Target sequence, an Activator of Hsp90 ATPase homologue 1/2-like C-terminal domain-containing protein from Saccharospirillum: MNAPSLNLIARRIIQARPSQVFHAWTSPEALKVWWGPAGVDCPAAEVNLVEGGEYRIANQLPEGNLLWITGTFEEIVPNEKLVYTWLSSDHQKMPERVSVYFKPVTEGTEVIVVHERIMDKRTVEQHKAGWEGCLEGLVQFYSGPLRRNPS

Starting sequence of the 93-residue minibinder: DEDEEEREMVEHLVRTARRRLRRKQRAFRRAGPAGKRLISASMERYIRTVLRALEKYSADAAVAADFLEEALGIVESPSLKAEIREMRREVLQ

Folding the sequences together gives this model.
């Protein structure tokens, strides 16, 4: 008999178009600037954005240690949806699964993260806090006025 | 248009980078010697990440120049300073 797995949902409205948010989520250069909860840097990111393609993203913790997240893309719907596996280097036994939805809303994009196949409640709480901090970083990435540069 | 989207993205990227670098500078002031080394290396890696983005994407010249000036005030490595100065010259052409 299989143990039940757990999931979480995190969501935020981002003041940018779905194509912009999707690009920030899939561009190594953007990820290395915006990714991570407060106090966590992203010194490295690699993304092979095709179904079956691999990705890896480094989380540099405040003490300097790296926590790698790796996985494989299972579904890509440009500007709308990503599904990928999630394996943490800090002793995660089985791959988890992340689905990200980029829904157009009046204010920009509602980003909805569904993180599934989590094996215990402590890990759910850790992932929830991490996603909430990470999504706050993305909110801040797009917040505030730009210089006005009409094309 | 594609160039305008790139300029917008780069402006968001630069603004975020400047905010994060200022936070790192504050942490640097509070840190002990080992922490200072880690934070300094982190700031230089972060600056190099932004330099690569400025090379890859279209950017507003004033936005790029403002970042490069701030980065020169942070970096101590002579080779990274030289790289930043060269890019600044290219941006201002």
């Amino acid at each position: 008999m299989n143990a039940p797995s757990l999931n979480l949902i995190a969501r935020r409205i981002i003041q940018a178009r779905p194509s912009q948010v999707f690009h920030a989520w899939t561009s190594p250069e953007a990820l290395k600037v915006w990714w991570g909860p407060a106090g966590v840097d992203c010194p490295a990111a690699e993304v092979n954005l095709v179904e079956g393609g691999e990705y890896r993203i480094a989380n540099q913790l405040p003490e300097g240690n790296l926590l790698w997240i790796t996985g494989t893309f299972e579904e890509i719907v440009p500007n709308e949806k990503l599904v990928y596996t999630w394996l943490s280097s800090d002793h995660q036994k089985m791959p988890e699964r992340v689905s990200v939805y980029f829904k157009p809303v009046t204010e920009g994009t509602e980003v909805i993260v569904v993180h599934e196949r989590i094996m215990d409640k402590r890990t759910v709480e850790q992932h929830k806090a991490g996603w909430e901090g990470c999504l706050e970083g993305l909110v801040q990435f797009y917040s505030g006025p730009l210089r006005r540069n009409p094309s | 248009d594609e160039d305008e989207e790139e300029r917008e993205m780069v402006e968001h990227l630069v603004r975020t980078a400047r905010r994060r670098l200022r936070r790192k500078q504050r942490a640097f002031r509070r840190a002990g010697p080992a922490g200072k080394r880690l934070i300094s290396a982190s700031m230089e890696r972060y600056i190099r990440t932004v330099l690569r983005a400025l090379e890859k994407y279209s950017a507003d010249a004033a936005v790029a120049a403002d970042f490069l000036e701030e980065a020169l005030g942070i970096v101590e490595s002579p080779s990274l300073k030289a790289e930043i100065r060269e890019m600044r010259r290219e941006v201002l052409q």

The site centred on the hydrophobic target residues Val33 and Phe141, which were covered by Leu13 and Thr16 of binder helix 1. Binder helix 2 ran alongside, meeting target Glu29, Lys32, Asp41 and Gln60. Salt bridges reached target Arg17, Glu29, Asp41 and Arg147. All structures and outcomes described here were computed, and none was measured experimentally.

## Round 1: p.Tyr57Leu

For the binder carrying p.Tyr57Leu, predicted association with the target was about on par with the starting design. In helix 2, Tyr57 had rested against target His23 and Glu29 and hydrogen-bonded to target Ser27. Leucine kept only the Glu29 contact, suggesting that the ring and hydroxyl were dispensable when a sizeable hydrophobic side chain remained. The edit was not retained.

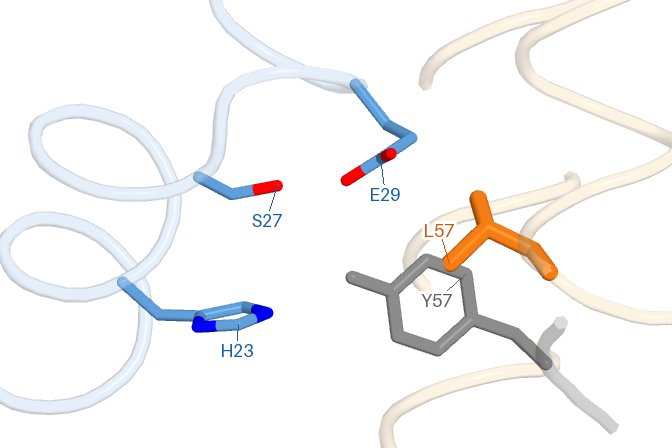
The p.Tyr57Leu edit, with the old side chain in gray, the new one in orange, and target His23, Ser27 and Glu29 in blue. Dashes in these pictures mark polar contacts in a single prediction; the text goes by what most predictions agree on, which may be fewer bonds.

## Round 2: p.Leu13Trp

When p.Leu13Trp was tried, modelled binding dropped sharply. Leu13 had lain against target Val33 and Phe141, whereas the tryptophan variant could not be placed reliably on the target. The indole was probably too large for this central position, although no dependable structure was available to confirm it. The edit was discarded.

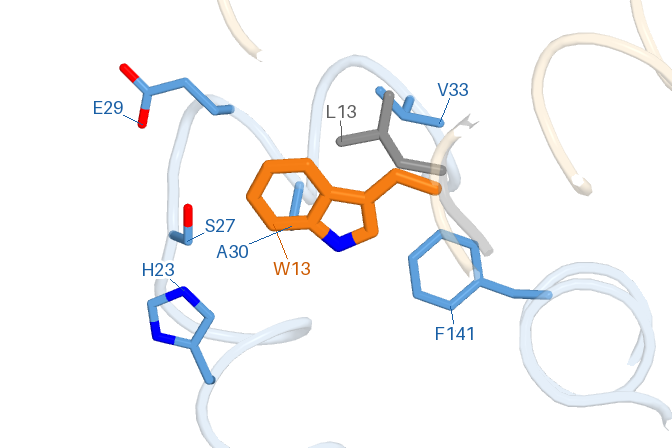
The p.Leu13Trp edit with target His23, Ser27, Glu29, Ala30, Val33 and Phe141.

## Round 3: p.Glu8Asp

On this prediction, p.Glu8Asp made little difference to binding. In helix 1, Glu8 had formed a salt bridge with target Arg17, hydrogen-bonded to target Gln20 and touched target Leu146. The shorter aspartate reached only Leu146, while binder Arg20 gained a hydrogen bond to the backbone of target Trp35. The lost polar contacts apparently contributed little or were offset. The current lead was unchanged.

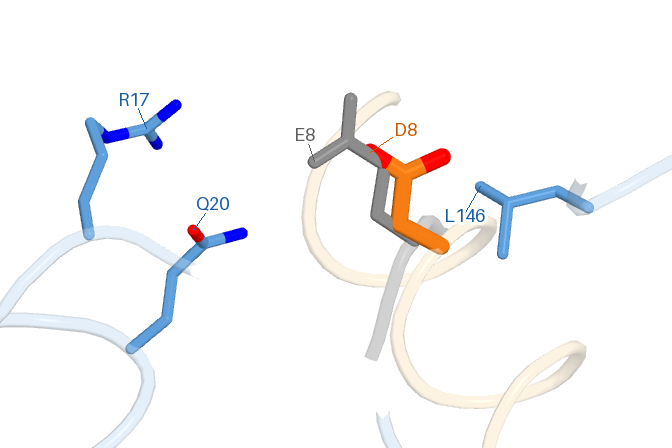
The p.Glu8Asp edit with target Arg17, Gln20 and Leu146.

## Round 4: p.Ala62Asn

The model suggested that p.Ala62Asn left affinity roughly where it was. Ala62, in helix 3, had only grazed target Arg147, and the asparagine amide found no lasting partner on the target. The position seemed too peripheral for this change to matter, and alanine was kept.

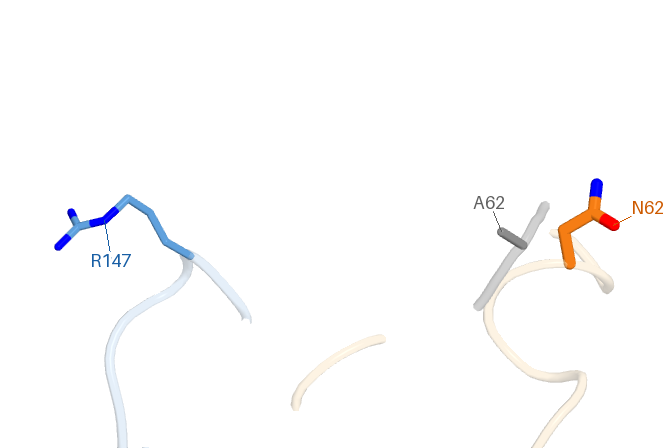
The p.Ala62Asn edit with target Arg147.

## Round 5: p.Ala17Gly

With p.Ala17Gly, predicted association was strongly disfavored relative to the current lead. Ala17, in helix 1, had made marginal contact with target Val33, which glycine did not maintain. Binder Tyr57 also lost target His23 and Ser27, and binder Glu11 lost target Leu146, although binder Leu13 gained target Ala30. Glycine favors helices much less than alanine does, so it may have loosened the main binding helix. The edit was dropped.

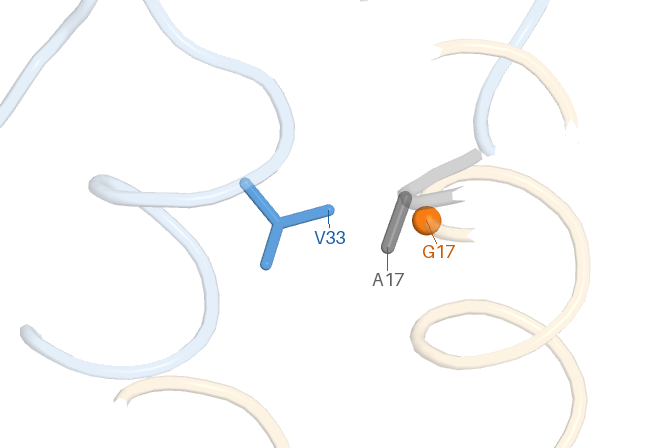
The p.Ala17Gly edit with target Val33.

## Round 6: p.Met9Lys

On testing p.Met9Lys, binding fell steeply in the model. Met9, in helix 1, had lightly brushed target His23 and Phe141, and no trustworthy arrangement of the complex emerged with lysine. One plausible reason was the cost of partly burying a charge beside the target's hydrophobic patch. Methionine was kept.

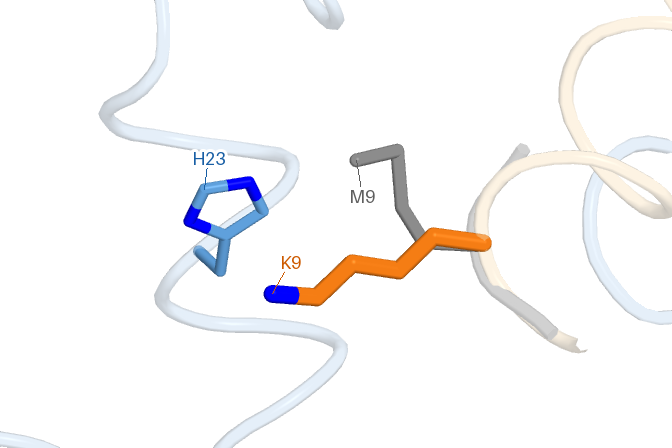
The p.Met9Lys edit with target His23.

## Round 7: p.Met9Arg

The p.Met9Arg edit was predicted to make binding much weaker. Arginine lay against target His23 but lacked methionine's light contact with target Phe141. Binder Glu5 lost its salt bridge to target Arg17, and binder Glu11 and Ala53 parted from target Leu146 and Glu29, respectively. New contacts with target Trp34 and Trp35 evidently did not compensate. Together with lysine, this result suggested that the position tolerated positive charge poorly. The edit was rejected.

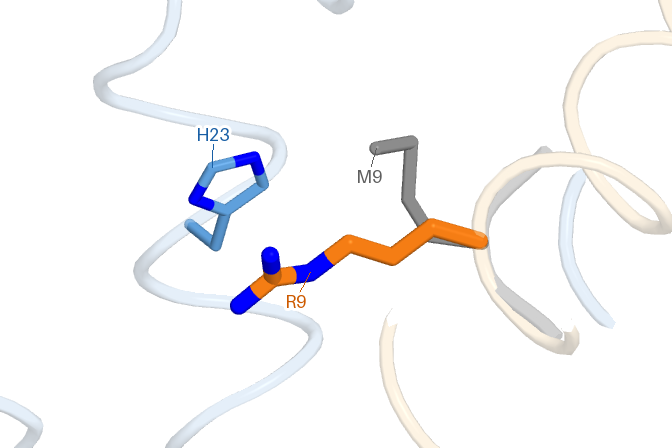
The p.Met9Arg edit with target His23.

## Round 8: p.Arg7Lys

According to the model, p.Arg7Lys left affinity essentially as before. Neither side chain at this helix 1 position engaged the target consistently, and the exchange preserved the positive charge, which probably explained its neutrality. The current lead stood.

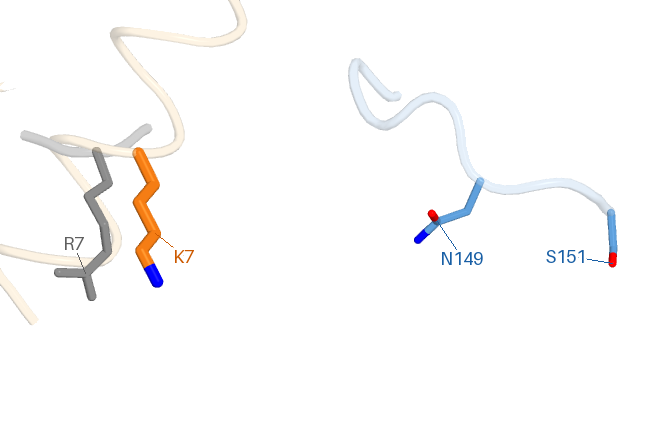
The p.Arg7Lys edit with target Asn149 and Ser151.

## Round 9: p.Glu4Asp

For the p.Glu4Asp binder, computed association was disfavored relative to the current lead. Neither residue, near the start of helix 1, made a persistent target contact. Farther away, binder Ala53 lost target Glu29, binder Tyr57 lost target His23, and binder Leu13 gained target Ala30. These distant shifts gave no clear explanation for the result. The edit was not kept.

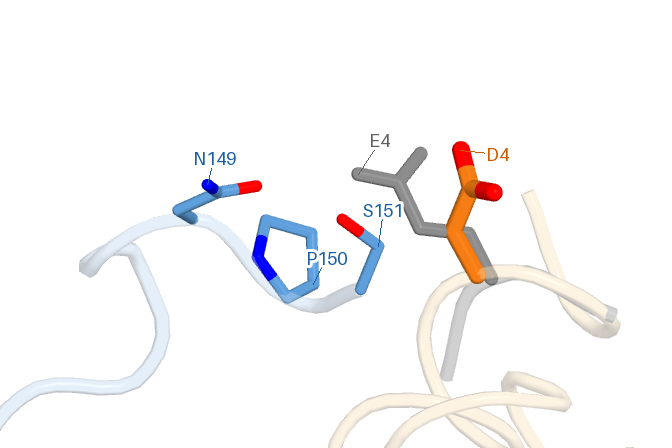
The p.Glu4Asp edit with target Asn149, Pro150 and Ser151.

## Round 10: p.Arg19Glu

When p.Arg19Glu was introduced, modelled binding declined. Arg19, in helix 1, had hydrogen-bonded to the backbone of target Gln140, whereas glutamate held no stable contact. Binder Ala53 also lost target Glu29, while binder Arg20 gained a bond to the backbone of target Trp35. A carboxylate cannot donate a hydrogen bond to a backbone carbonyl, which may have accounted for the decline. Arginine was retained.

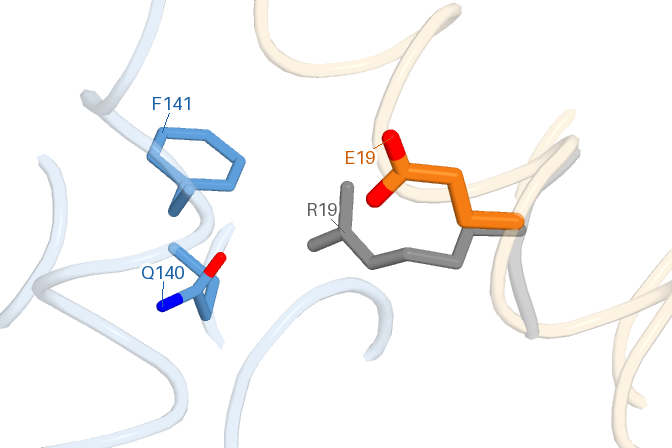
The p.Arg19Glu edit with target Gln140 and Phe141.

## Round 11: p.Leu38Arg

On this prediction, p.Leu38Arg made binding stronger. Leu38, in helix 2, had just reached target Glu63. Arginine formed no persistent contact, and the salt bridge from binder Glu8 to target Arg17 disappeared, so direct contacts did not explain the gain. Longer-range attraction to the acidic target loop was one possibility. This variant became the current lead.

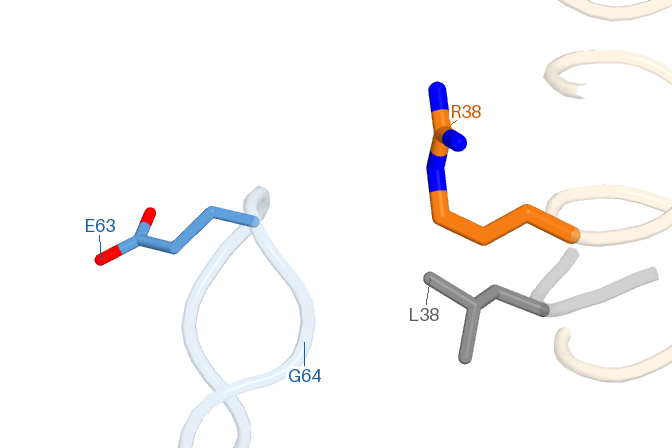
The p.Leu38Arg edit with target Glu63 and Gly64.

## Round 12: p.Thr49Ala

The model suggested that p.Thr49Ala left affinity higher than before. Thr49, in helix 2, had pressed against target Lys32, while alanine only skimmed target Lys32 and Val33. Replacing a β-branched polar side chain with a small, helix-favoring one may have relieved crowding or steadied the helix. The edit was carried forward alongside p.Leu38Arg.

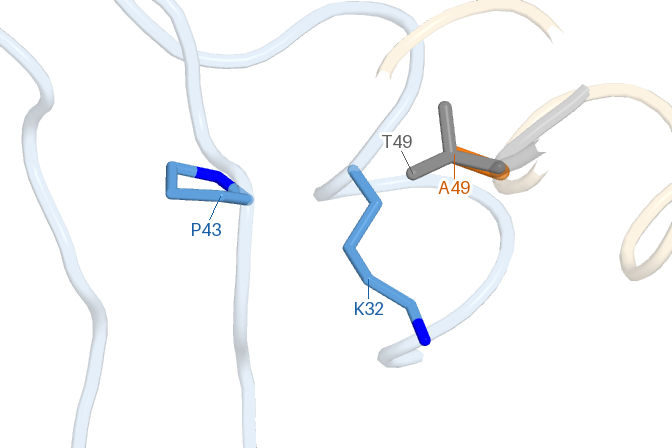
The p.Thr49Ala edit with target Lys32 and Pro43.

## Round 13: p.Ser42Asn

With p.Ser42Asn, predicted association was comparable to that of the current lead. Ser42, in helix 2, had hydrogen-bonded to target Asp41. Asparagine kept that partner and also bonded to target Gln60, while binder Arg45 came against target Pro43. The added hydrogen bonding may merely have repaid the cost of removing water from the amide. Serine stayed in place.

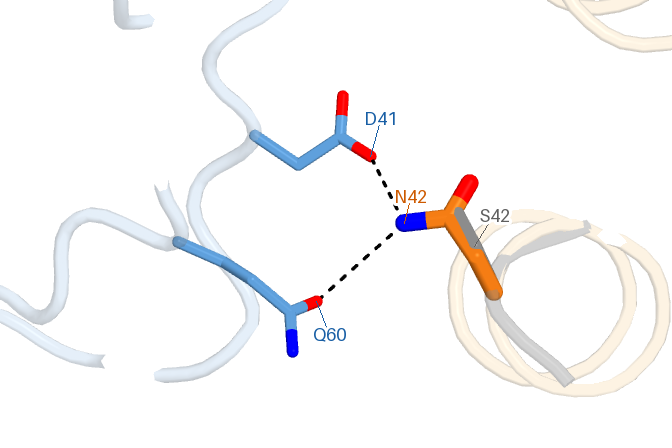
The p.Ser42Asn edit with target Asp41 and Gln60.

## Round 14: p.Ala53Phe

When p.Ala53Phe was tried, computed binding dropped by a large margin. In the current lead, Ala53 of helix 2 made only glancing contact with target Glu29 and Val33. Phenylalanine lay against target Glu29 and Ala30, but binder Met9 shifted from target Phe141 to His23, and binder Tyr57 lost its hydrogen bond to target Ser27. The ring probably acted as a wedge that disturbed the neighboring fit. The edit was discarded.

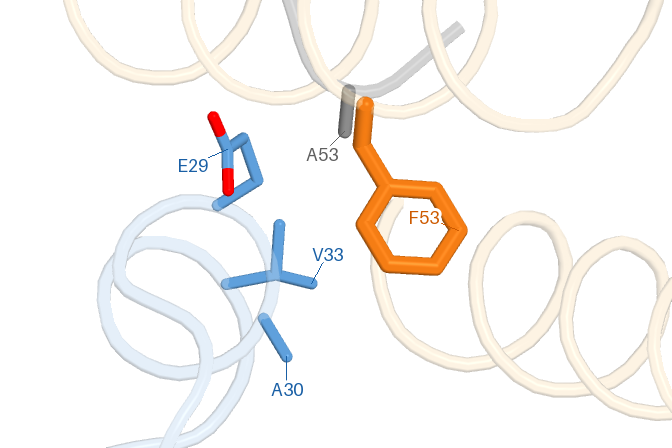
The p.Ala53Phe edit with target Glu29, Ala30 and Val33.

## Round 15: p.Leu80Val

The p.Leu80Val edit was predicted to strengthen binding. Neither leucine nor valine at this helix 4 position was in regular contact with the target, but binder Arg38 now rested against target Glu63. The smaller side chain might have adjusted how the binder's helices fitted together, although the contacts did not establish a mechanism. The edit joined p.Leu38Arg and p.Thr49Ala in the current lead.

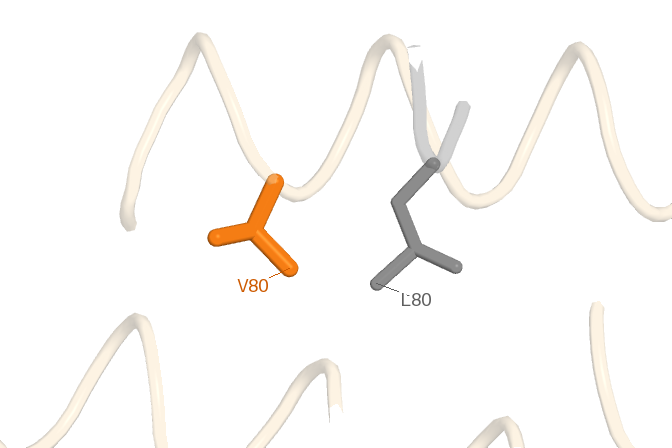
The p.Leu80Val edit, with the previous binder superimposed on the new pose and no target residue near enough to be drawn.

## Round 16: p.Leu13Ile

In the model, p.Leu13Ile left affinity about where it was. Isoleucine covered target Val33 and Phe141, as leucine had done. Set beside the tryptophan result, this suggested that the central helix 1 position accepted different branching but not a large increase in bulk. The edit was not adopted.

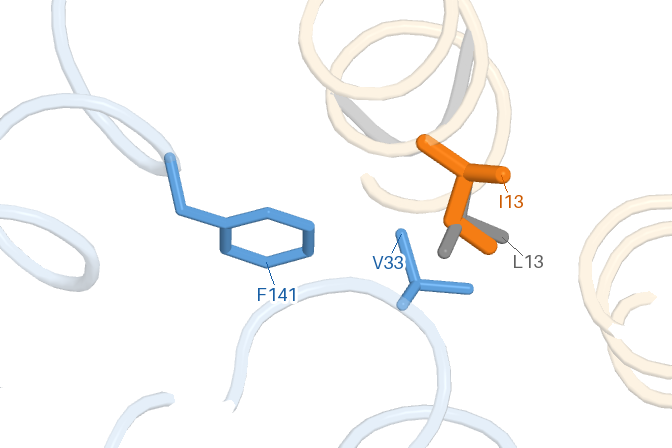
The p.Leu13Ile edit with target Val33 and Phe141.

## Round 17: p.Arg19Lys

For the binder carrying p.Arg19Lys, predicted association was on par with the current lead. In that lead, Arg19 leaned against target Gln140, and lysine formed a hydrogen bond to the same residue. Since glutamate had been disfavored here, a long, positively charged side chain appeared to matter more than the guanidinium group itself. The current lead was unchanged.

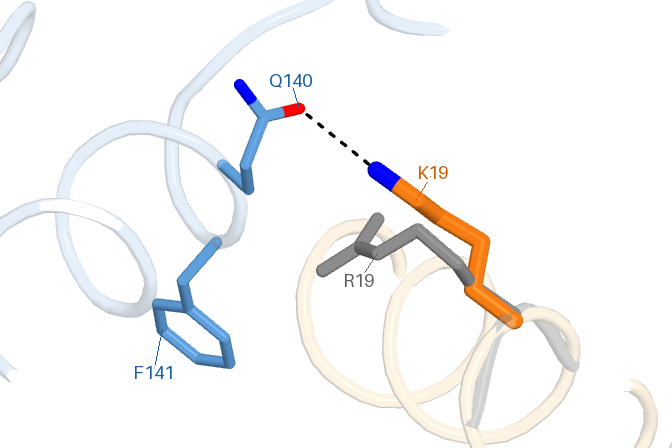
The p.Arg19Lys edit with target Gln140 and Phe141.

## Final design and target preferences

The best design combined p.Leu38Arg, p.Thr49Ala and p.Leu80Val. Its predicted binding was far better than that of the starting design, and its interface was modelled with confidence.

Final sequence: DEDEEEREMVEHLVRTARRRLRRKQRAFRRAGPAGKRRISASMERYIRAVLRALEKYSADAAVAADFLEEALGIVESPSVKAEIREMRREVLQ

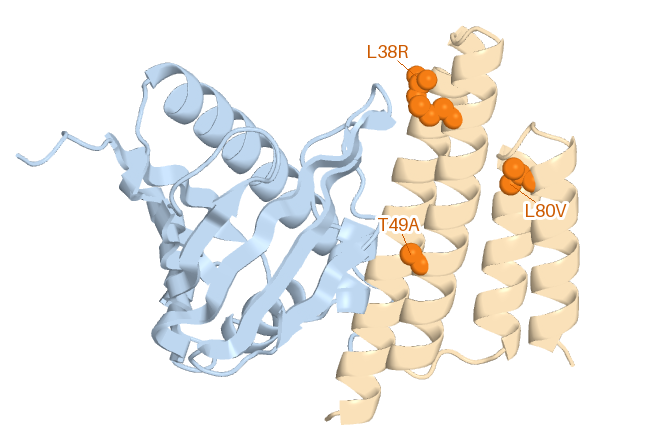
The whole final complex, with the target in pale blue, the binder in pale orange, and side chains that differ from the start as orange spheres.

The predictions favored a closely fitted, largely nonpolar cover over target Val33 and Phe141, supplied by binder Met9, His12, Leu13, Thr16 and Tyr46. Around it, binder His12, Arg15, Arg20 and Tyr46 hydrogen-bonded to the target backbone. Binder Arg20 and Lys24 paired with target Asp41, binder Lys56 with target Glu29, and binder Glu5 with target Arg17. Of these binder residues, only Met9 and Leu13 were varied, so the importance of the others was inferred from structure alone.

In binder helix 1, the predictions favored methionine over a basic residue at position 9, a medium-sized aliphatic residue at 13, alanine over glycine at 17, and arginine or lysine at 19. In helix 2, they favored arginine over leucine at 38, near target Glu63, and the small side chain of alanine at 49 and 53. Serine and asparagine served about equally at 42, as did tyrosine and leucine at 57. Away from the interface, valine was preferred to leucine at binder position 80 and glutamate to aspartate at 4, for reasons that remained unclear. The changes to avoid, on these predictions, were a negative charge at binder position 19 and, above all, bulky aromatic rings at 13 or 53, a positive charge at 9, and glycine at 17.